# Nanobody edits against an Acinetobacter regulator of ribonuclease activity B domain-containing protein

Target sequence: MQNEIDEASTLNTLNRMSNAGLDLTQPRLFDFQLWLPNQGAAIQISQEVFNMGFKASIYQDDEDRSWTCECSKVIIPSFENVIEIERKLHFLAQSYDGYSDGFGTMG

Starting nanobody, numbered sequentially along the chain: QVQLVESGGALVQPGGSLRLSCAASGFTVSHGIMRWYRQAPGKEREWVAGMYNRGGTTSYEDSVKGRFTISRDDARNTVYLQMNSLKPEDTAVYYCNVGKLNPYWGQGTQVTVSS

This is the structural model for those sequences.
Amino acid sequence: MQNEIDEASTLNTLNRMSNAGLDLTQPRLFDFQLWLPNQGAAIQISQEVFNMGFKASIYQDDEDRSWTCECSKVIIPSFENVIEIERKLHFLAQSYDGYSDGFGTMG
Amino acid sequence: QVQLVESGGALVQPGGSLRLSCAASGFTVSHGIMRWYRQAPGKEREWVAGMYNRGGTTSYEDSVKGRFTISRDDARNTVYLQMNSLKPEDTAVYYCNVGKLNPYWGQGTQVTVSS
């Protein structure tokens, strides 16, 4: 099983956030998006990420009709913390034929 | 730096074919979910096709299904959109995308289907 998060992409995204004026040294509510191929996968993974300490919600994507699990948690979004979470969630998602689909902050 | 560069857009007759390319740098195309969108003048950007796993699971918007094919060349770090049986309503700027909440977009490539 090969579960790689592209570290350069994660760093670039965090730099975009910082350059846009977000203070990434403070606790912020981060949202990690997981793409899932069907509802059953989304339900199961939402329960697992809840047990990992995330708030989880699922919905069917209106565009491609796939399923999304939004995994939210308050973190200090250092590169190390974000990449660690991305790797864990991506590894979990791949057991359901799913993928990490980026992250962001609500604001 | 993550960059996406679309190419291959052209003026083509109805019924014609085009292949669009999205060359990626600073990002490995097999590590993310790659999507194509399009935007016609005066309309909102709309999703066209997506490739959702390392095994190449694909999905298409209903109006292009059977006519468009998304594919990937991992060695060239490039995603393609093969567009067949083109119609005037396919006229748009086509964009490739990675990421949902903090998306990366290319600059787009113009496709014009006109007699």

All structures and outcomes described here were computed by a structural model and remain unverified by measurement.

## G32K, Y52V and N102F

The first mutant made three edits to the starting binder, the initial reference. Gly32 in CDR1 had no steady contact, and Tyr52 in CDR2 lay against target Trp35 and Asp64, hydrogen-bonding to the latter. Asn102 in CDR3 touched target Thr13 and hydrogen-bonded to the backbone of target Phe103.

According to the prediction, these edits made the binder better at holding the target, and the mutant became the reference. Lys32 hydrogen-bonded to target Ser9, and Val52 packed against target Trp35 and Tyr99, while binder Ile33 lost touch with that tyrosine. Phe102 covered the target's helical Thr13, Arg16 and Met17. Added nonpolar contact may have helped, but no edit could be credited alone.

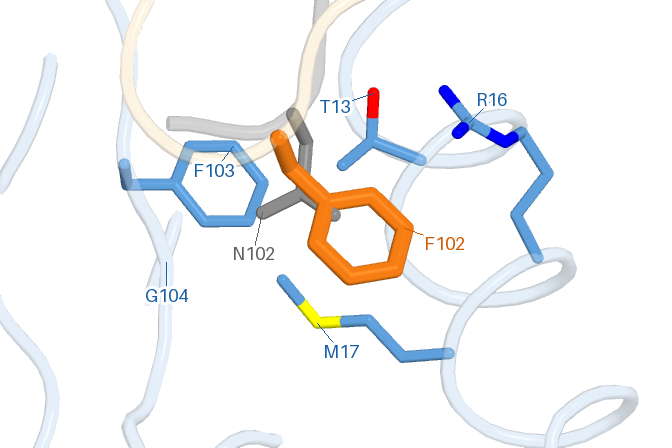
N102F beside target Thr13, Arg16 and Met17, with the old side chain gray, the new one orange and target residues blue. The close-ups each come from a single predicted structure, whose polar contacts are dashed; a bond that most other predictions lack is treated as absent in the text.

## R54K and G99N

Binder Arg54 in CDR2 formed a salt bridge with target Glu4 and a backbone hydrogen bond to target Tyr99. Binder Gly99 in CDR3 had no lasting contact.

Due to this pair of edits, the predicted interaction was reinforced, and both were carried forward. Lys54 kept the backbone bond without the salt bridge, and Asn99 settled against target Asp101 and Gly102. Binder Lys100 gained backbone hydrogen bonds with target Asp101. Binder Ile33 traded that aspartate for target Tyr99, and Lys32 lost its bond to target Ser9. Closer pairing of CDR3 with the target strand was a plausible reason, though the edits were not separated.

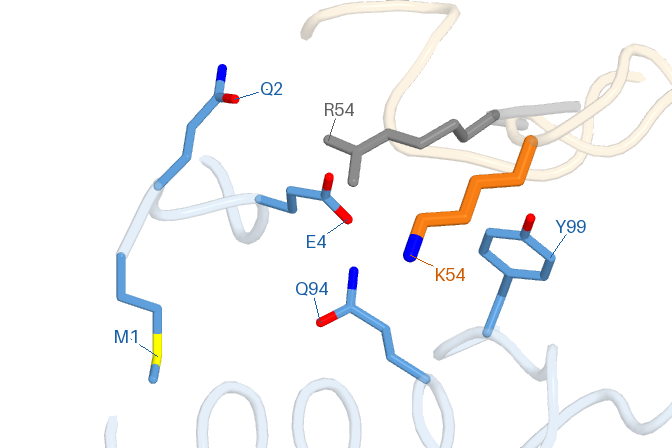
R54K with target Glu4 and Tyr99.

## R35I

Binder Arg35 in CDR1 formed a salt bridge with target Asp101. The R35I mutant showed greatly reduced predicted binding, and the reference was kept.

The model could not place this binder with confidence, so no new contacts could be assigned. Isoleucine is short and uncharged, and probably left the target's carboxylate without a partner.

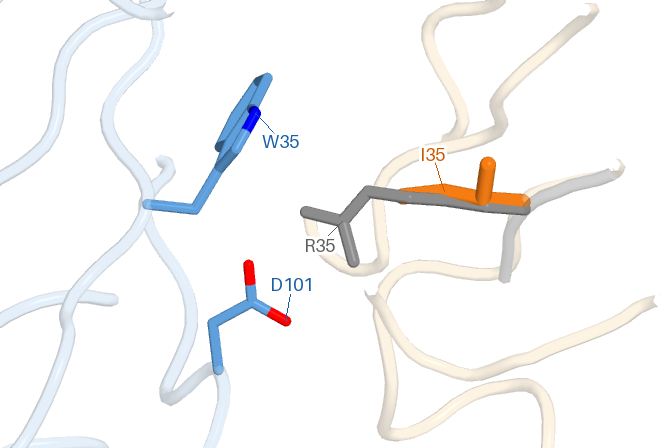
R35I, laid onto the reference pose, with target Trp35 and Asp101.

## R35Y and L101M

This mutant also replaced binder Arg35, the partner of target Asp101, and changed Leu101 in CDR3. The leucine rested on target Asp31, Gln33 and Gly102 through Gly104, and paired backbone to backbone with target Asp101.

According to the prediction, the edits made the binder much worse at holding the target, and neither was kept. No reliable pose emerged. Tyrosine can donate a hydrogen bond but lacks a positive charge, so losing the salt bridge could have been enough, as R35I suggested. The effect of methionine remained unknown.

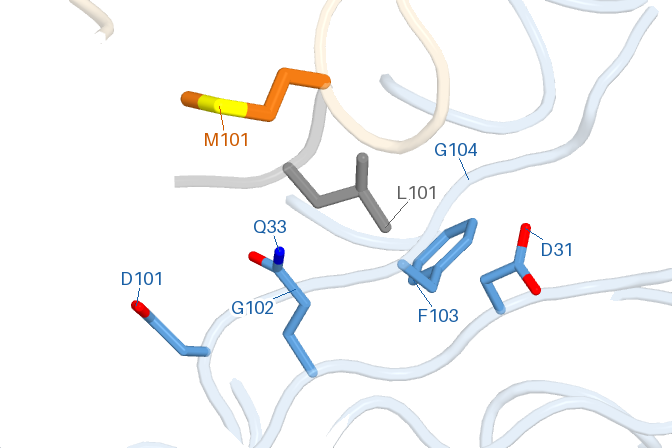
L101M with target Asp31, Gln33, Phe103 and Gly104.

## I33D

Binder Ile33 in CDR1 packed against Trp35 and Tyr99, aromatic residues on the target's strands. Due to I33D, the predicted interaction was severely undermined, and the reference stood.

The binder's position became uncertain. Aspartate probably suited this site poorly because it removed nonpolar contact with the rings and put negative charge near target Asp101.

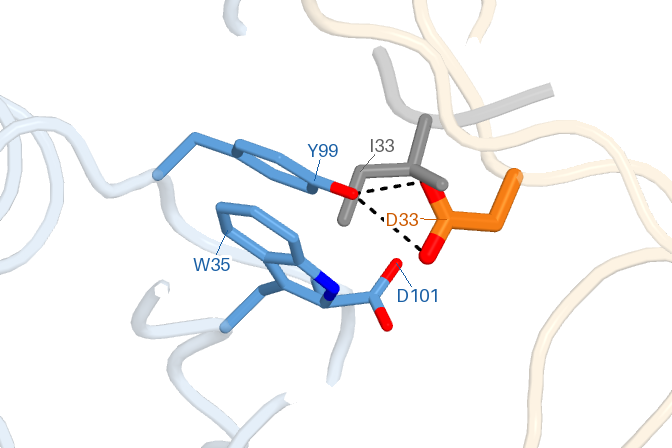
I33D with target Trp35, Tyr99 and Asp101.

## F102L

Binder Phe102 lay over target Thr13, Arg16 and Met17, and its backbone hydrogen-bonded to that arginine. The F102L mutant showed reduced predicted binding and was set aside.

Leu102 kept the backbone bond and touched target Thr13, Met17 and Gly104, but no longer packed against Arg16. Around target Asp101, binder Ile33 and Lys100 gained packing, while Asn99 lost contact and Lys100 lost a backbone bond. Binder Phe27 also left target Asp6. The broad, flat ring probably covered the helix and its arginine better than leucine could.

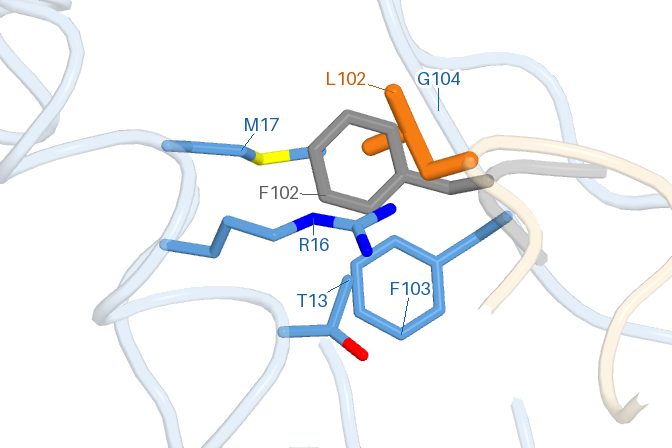
F102L with target Thr13, Arg16, Met17 and Gly104.

## I33N

Binder Ile33, which sat against target Trp35 and Tyr99, was changed to asparagine. According to the prediction, I33N made the binder far worse at holding the target, so isoleucine stayed.

Asn33 left the rings and hydrogen-bonded to target Asp101. Binder Asn99 lost its packing on that aspartate, and binder Lys100 and Leu101 each lost a backbone bond to it. Since a neutral polar residue also fared badly, lost hydrophobic packing explained the results at this position better than charge alone.

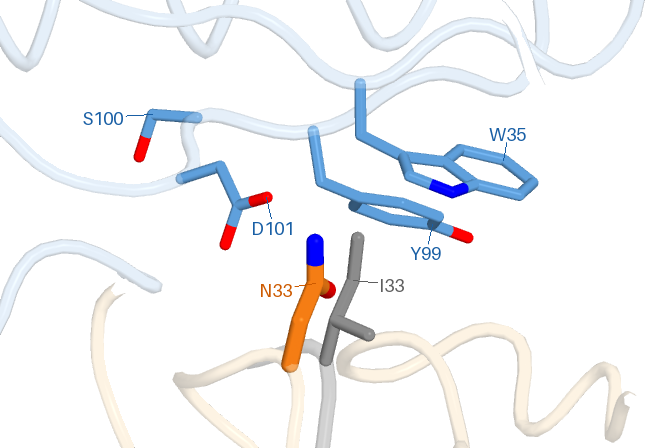
I33N with target Trp35, Tyr99 and Asp101.

## T28L

Binder Thr28 in CDR1 hydrogen-bonded through its backbone to target Asp6. Under T28L, the predicted interaction was essentially undisturbed, and the reference remained in place.

Leu28 packed against target Ile5, and the backbone bond was gone. The new nonpolar contact may have offset that loss, or neither contact may have mattered much.

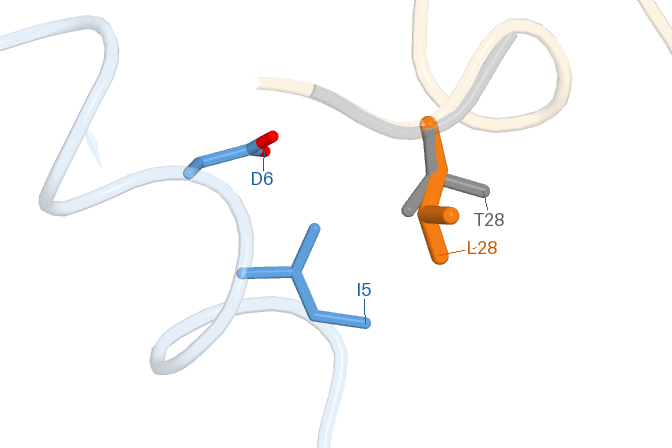
T28L with target Ile5 and Asp6.

## K100Y

Binder Lys100 in CDR3 formed salt bridges with target Asp61 and Glu63, along with backbone hydrogen bonds to target Asp101. The K100Y mutant showed sharply reduced predicted binding and was dropped.

It had no dependable placement on the target. A bulky, neutral ring could not replace lysine's charge pairing, and may also have disturbed the backbone contacts.

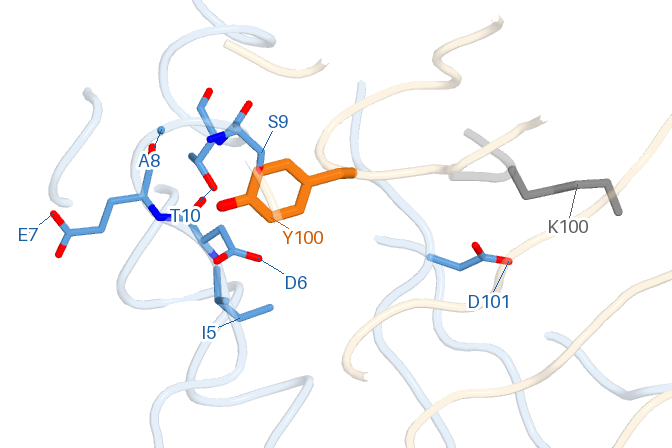
K100Y, laid onto the reference pose, with target Ile5 through Thr10 and Asp101.

## L101R

Binder Leu101 packed against target Asp31, Gln33 and Gly102 through Gly104, with its backbone bonded to that of target Asp101. According to the prediction, L101R made the binder better at holding the target, and this mutant became the reference.

Arg101 preserved all of these contacts and added a salt bridge with target Asp31. Its long aliphatic stem apparently did the leucine's packing while its charged tip paired with the acid.

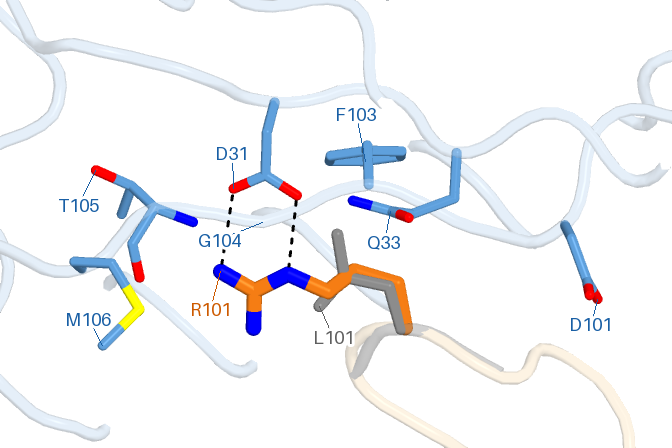
L101R with target Asp31, Gln33, Phe103 and Gly104.

## G26N

Binder Gly26 in CDR1 only grazed target Asp6, Ala8 and Ser9. The predicted interaction was about the same after G26N, and the edit was not adopted.

Asn26 brushed the same residues just as lightly. The position probably lay too near the rim for this side chain to contribute.

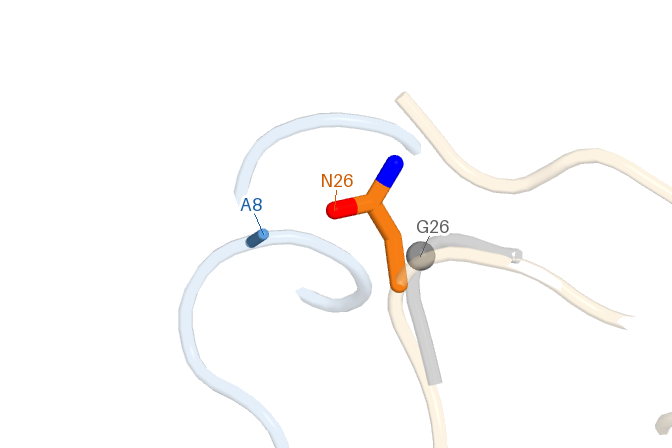
G26N near target Ala8.

## T28I and I33T

Binder Thr28 supplied a backbone bond to target Asp6, and binder Ile33 contacted target Trp35 and Tyr99. The mutant with T28I and I33T showed much weaker predicted binding, leaving the reference unchanged.

The binder shifted on the target. Ile28 made no steady contact, and Thr33 touched only target Trp35. In the framework, Gln1 and Val2 lost their bonds to target Asn12, and Val2 left target Ser9. The earlier single edits pointed to the smaller, more polar residue at position 33 as the likelier cause, but did not prove it.

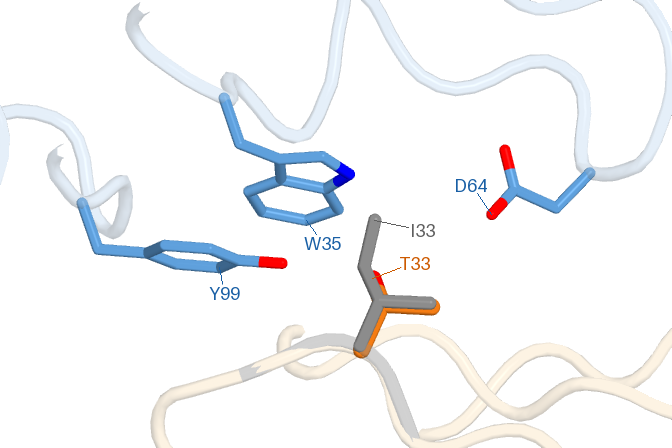
I33T, with the old binder laid onto the new pose, beside target Trp35, Asp64 and Tyr99.

## Y104R

Binder Tyr104 in CDR3 packed against target Asn12 and Arg16 and hydrogen-bonded to the side chain and backbone of target Thr13. According to the prediction, Y104R made the binder much worse at holding the target, and it was discarded.

The model found no convincing arrangement of the complex. Arginine probably sacrificed the fit of the ring and hydroxyl against the helix while bringing like charge close to target Arg16.

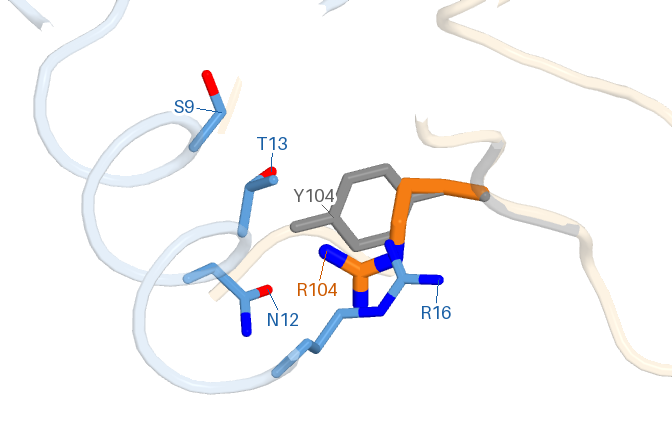
Y104R, laid onto the reference pose, with target Asn12, Thr13 and Arg16.

## K32E

In the reference, binder Lys32 hydrogen-bonded to the backbone of target Ser100. Due to K32E, the predicted interaction was heavily undermined, and lysine was retained.

No trustworthy pose was obtained. Glutamate could not serve as a hydrogen-bond donor as lysine did, and was probably repelled by nearby target Glu4, Asp6 and Asp101.

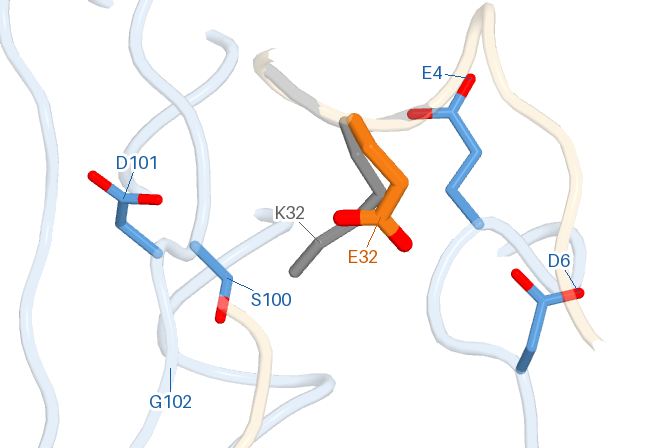
K32E, laid onto the reference pose, with target Glu4, Asp6, Ser100 and Asp101.

## R101H

Binder Arg101 formed a salt bridge with target Asp31, packed against it, Gln33 and Gly102 through Gly104, and bonded to the backbone of target Asp101. The R101H mutant showed reduced predicted binding, so arginine stayed.

His101 kept the packing and backbone pairing, and hydrogen-bonded to target Asp31 and the backbone of target Gly104. These bonds from a mostly neutral ring apparently did not make up for the salt bridge, consistent with the gain from L101R.

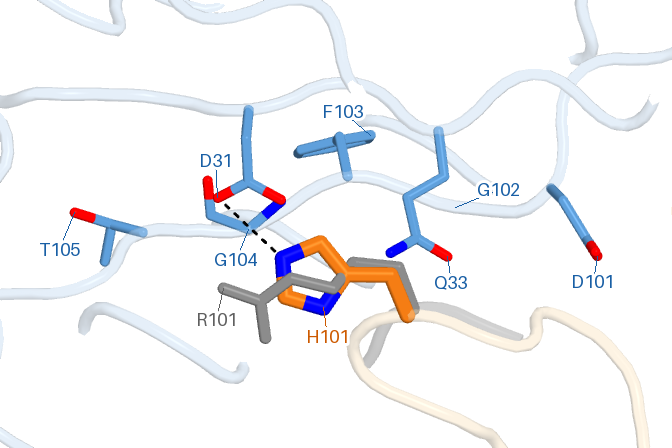
R101H with target Asp31, Gln33 and Gly104.

## T28H, H31N and N99K

In CDR1, Thr28 made a backbone bond to target Asp6 and His31 rested on target Glu4. In CDR3, Asn99 packed against target Asp101 and Gly102.

According to the prediction, these edits together made the binder far worse at holding the target, and none was kept. Without a credible pose, contacts could not explain the result. Lys99 may have crowded the strand pairing, but either CDR1 edit could also have been responsible.

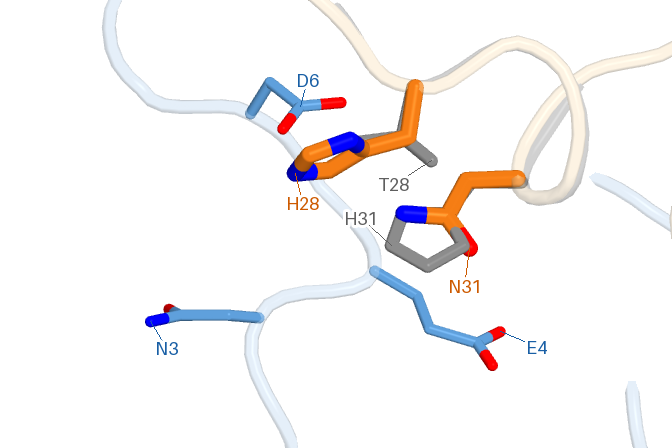
H31N and T28H, laid onto the reference pose, with target Asn3, Glu4 and Asp6.

## The resulting design

The best design overall was the L101R mutant, which also carried G32K, Y52V, R54K, G99N and N102F. Its interface was modelled with confidence, and its predicted binding was far better than that of the starting nanobody.

Final sequence: QVQLVESGGALVQPGGSLRLSCAASGFTVSHKIMRWYRQAPGKEREWVAGMVNKGGTTSYEDSVKGRFTISRDDARNTVYLQMNSLKPEDTAVYYCNVNKRFPYWGQGTQVTVSS

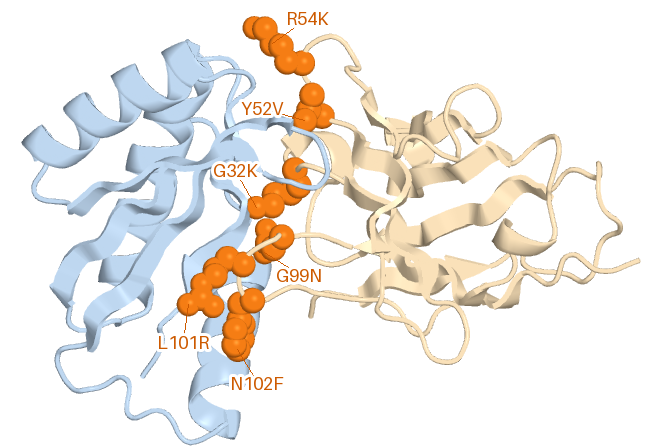
The final complex, with the target pale blue, the binder pale orange and the side chains changed from the start as orange spheres.

## What the target wanted

The predictions favored positive side chains facing the target's acids: binder Arg35 at target Asp101, binder Lys100 at target Asp61 and Glu63, and binder Arg101 at target Asp31. They also preferred lysine to glutamate at binder position 32. The backbone of binder residues 100 and 101 paired with target Asp101 beside binder Asn99, an arrangement that appeared worth preserving.

Elsewhere the predictions favored nonpolar and aromatic side chains. Binder Ile33 covered target Trp35 and Tyr99, joined by Val52, whose own contribution was never isolated. Binder Phe102 and Tyr104 covered the target helix around Thr13 and Arg16. Binder positions 26 and 28 tolerated asparagine and leucine, respectively, without gain.

The predictions argued against removing positive charge at binder positions 35, 100 or 101, placing acids at 32 or 33, making 33 polar, or giving up the aromatic rings at 102 and 104.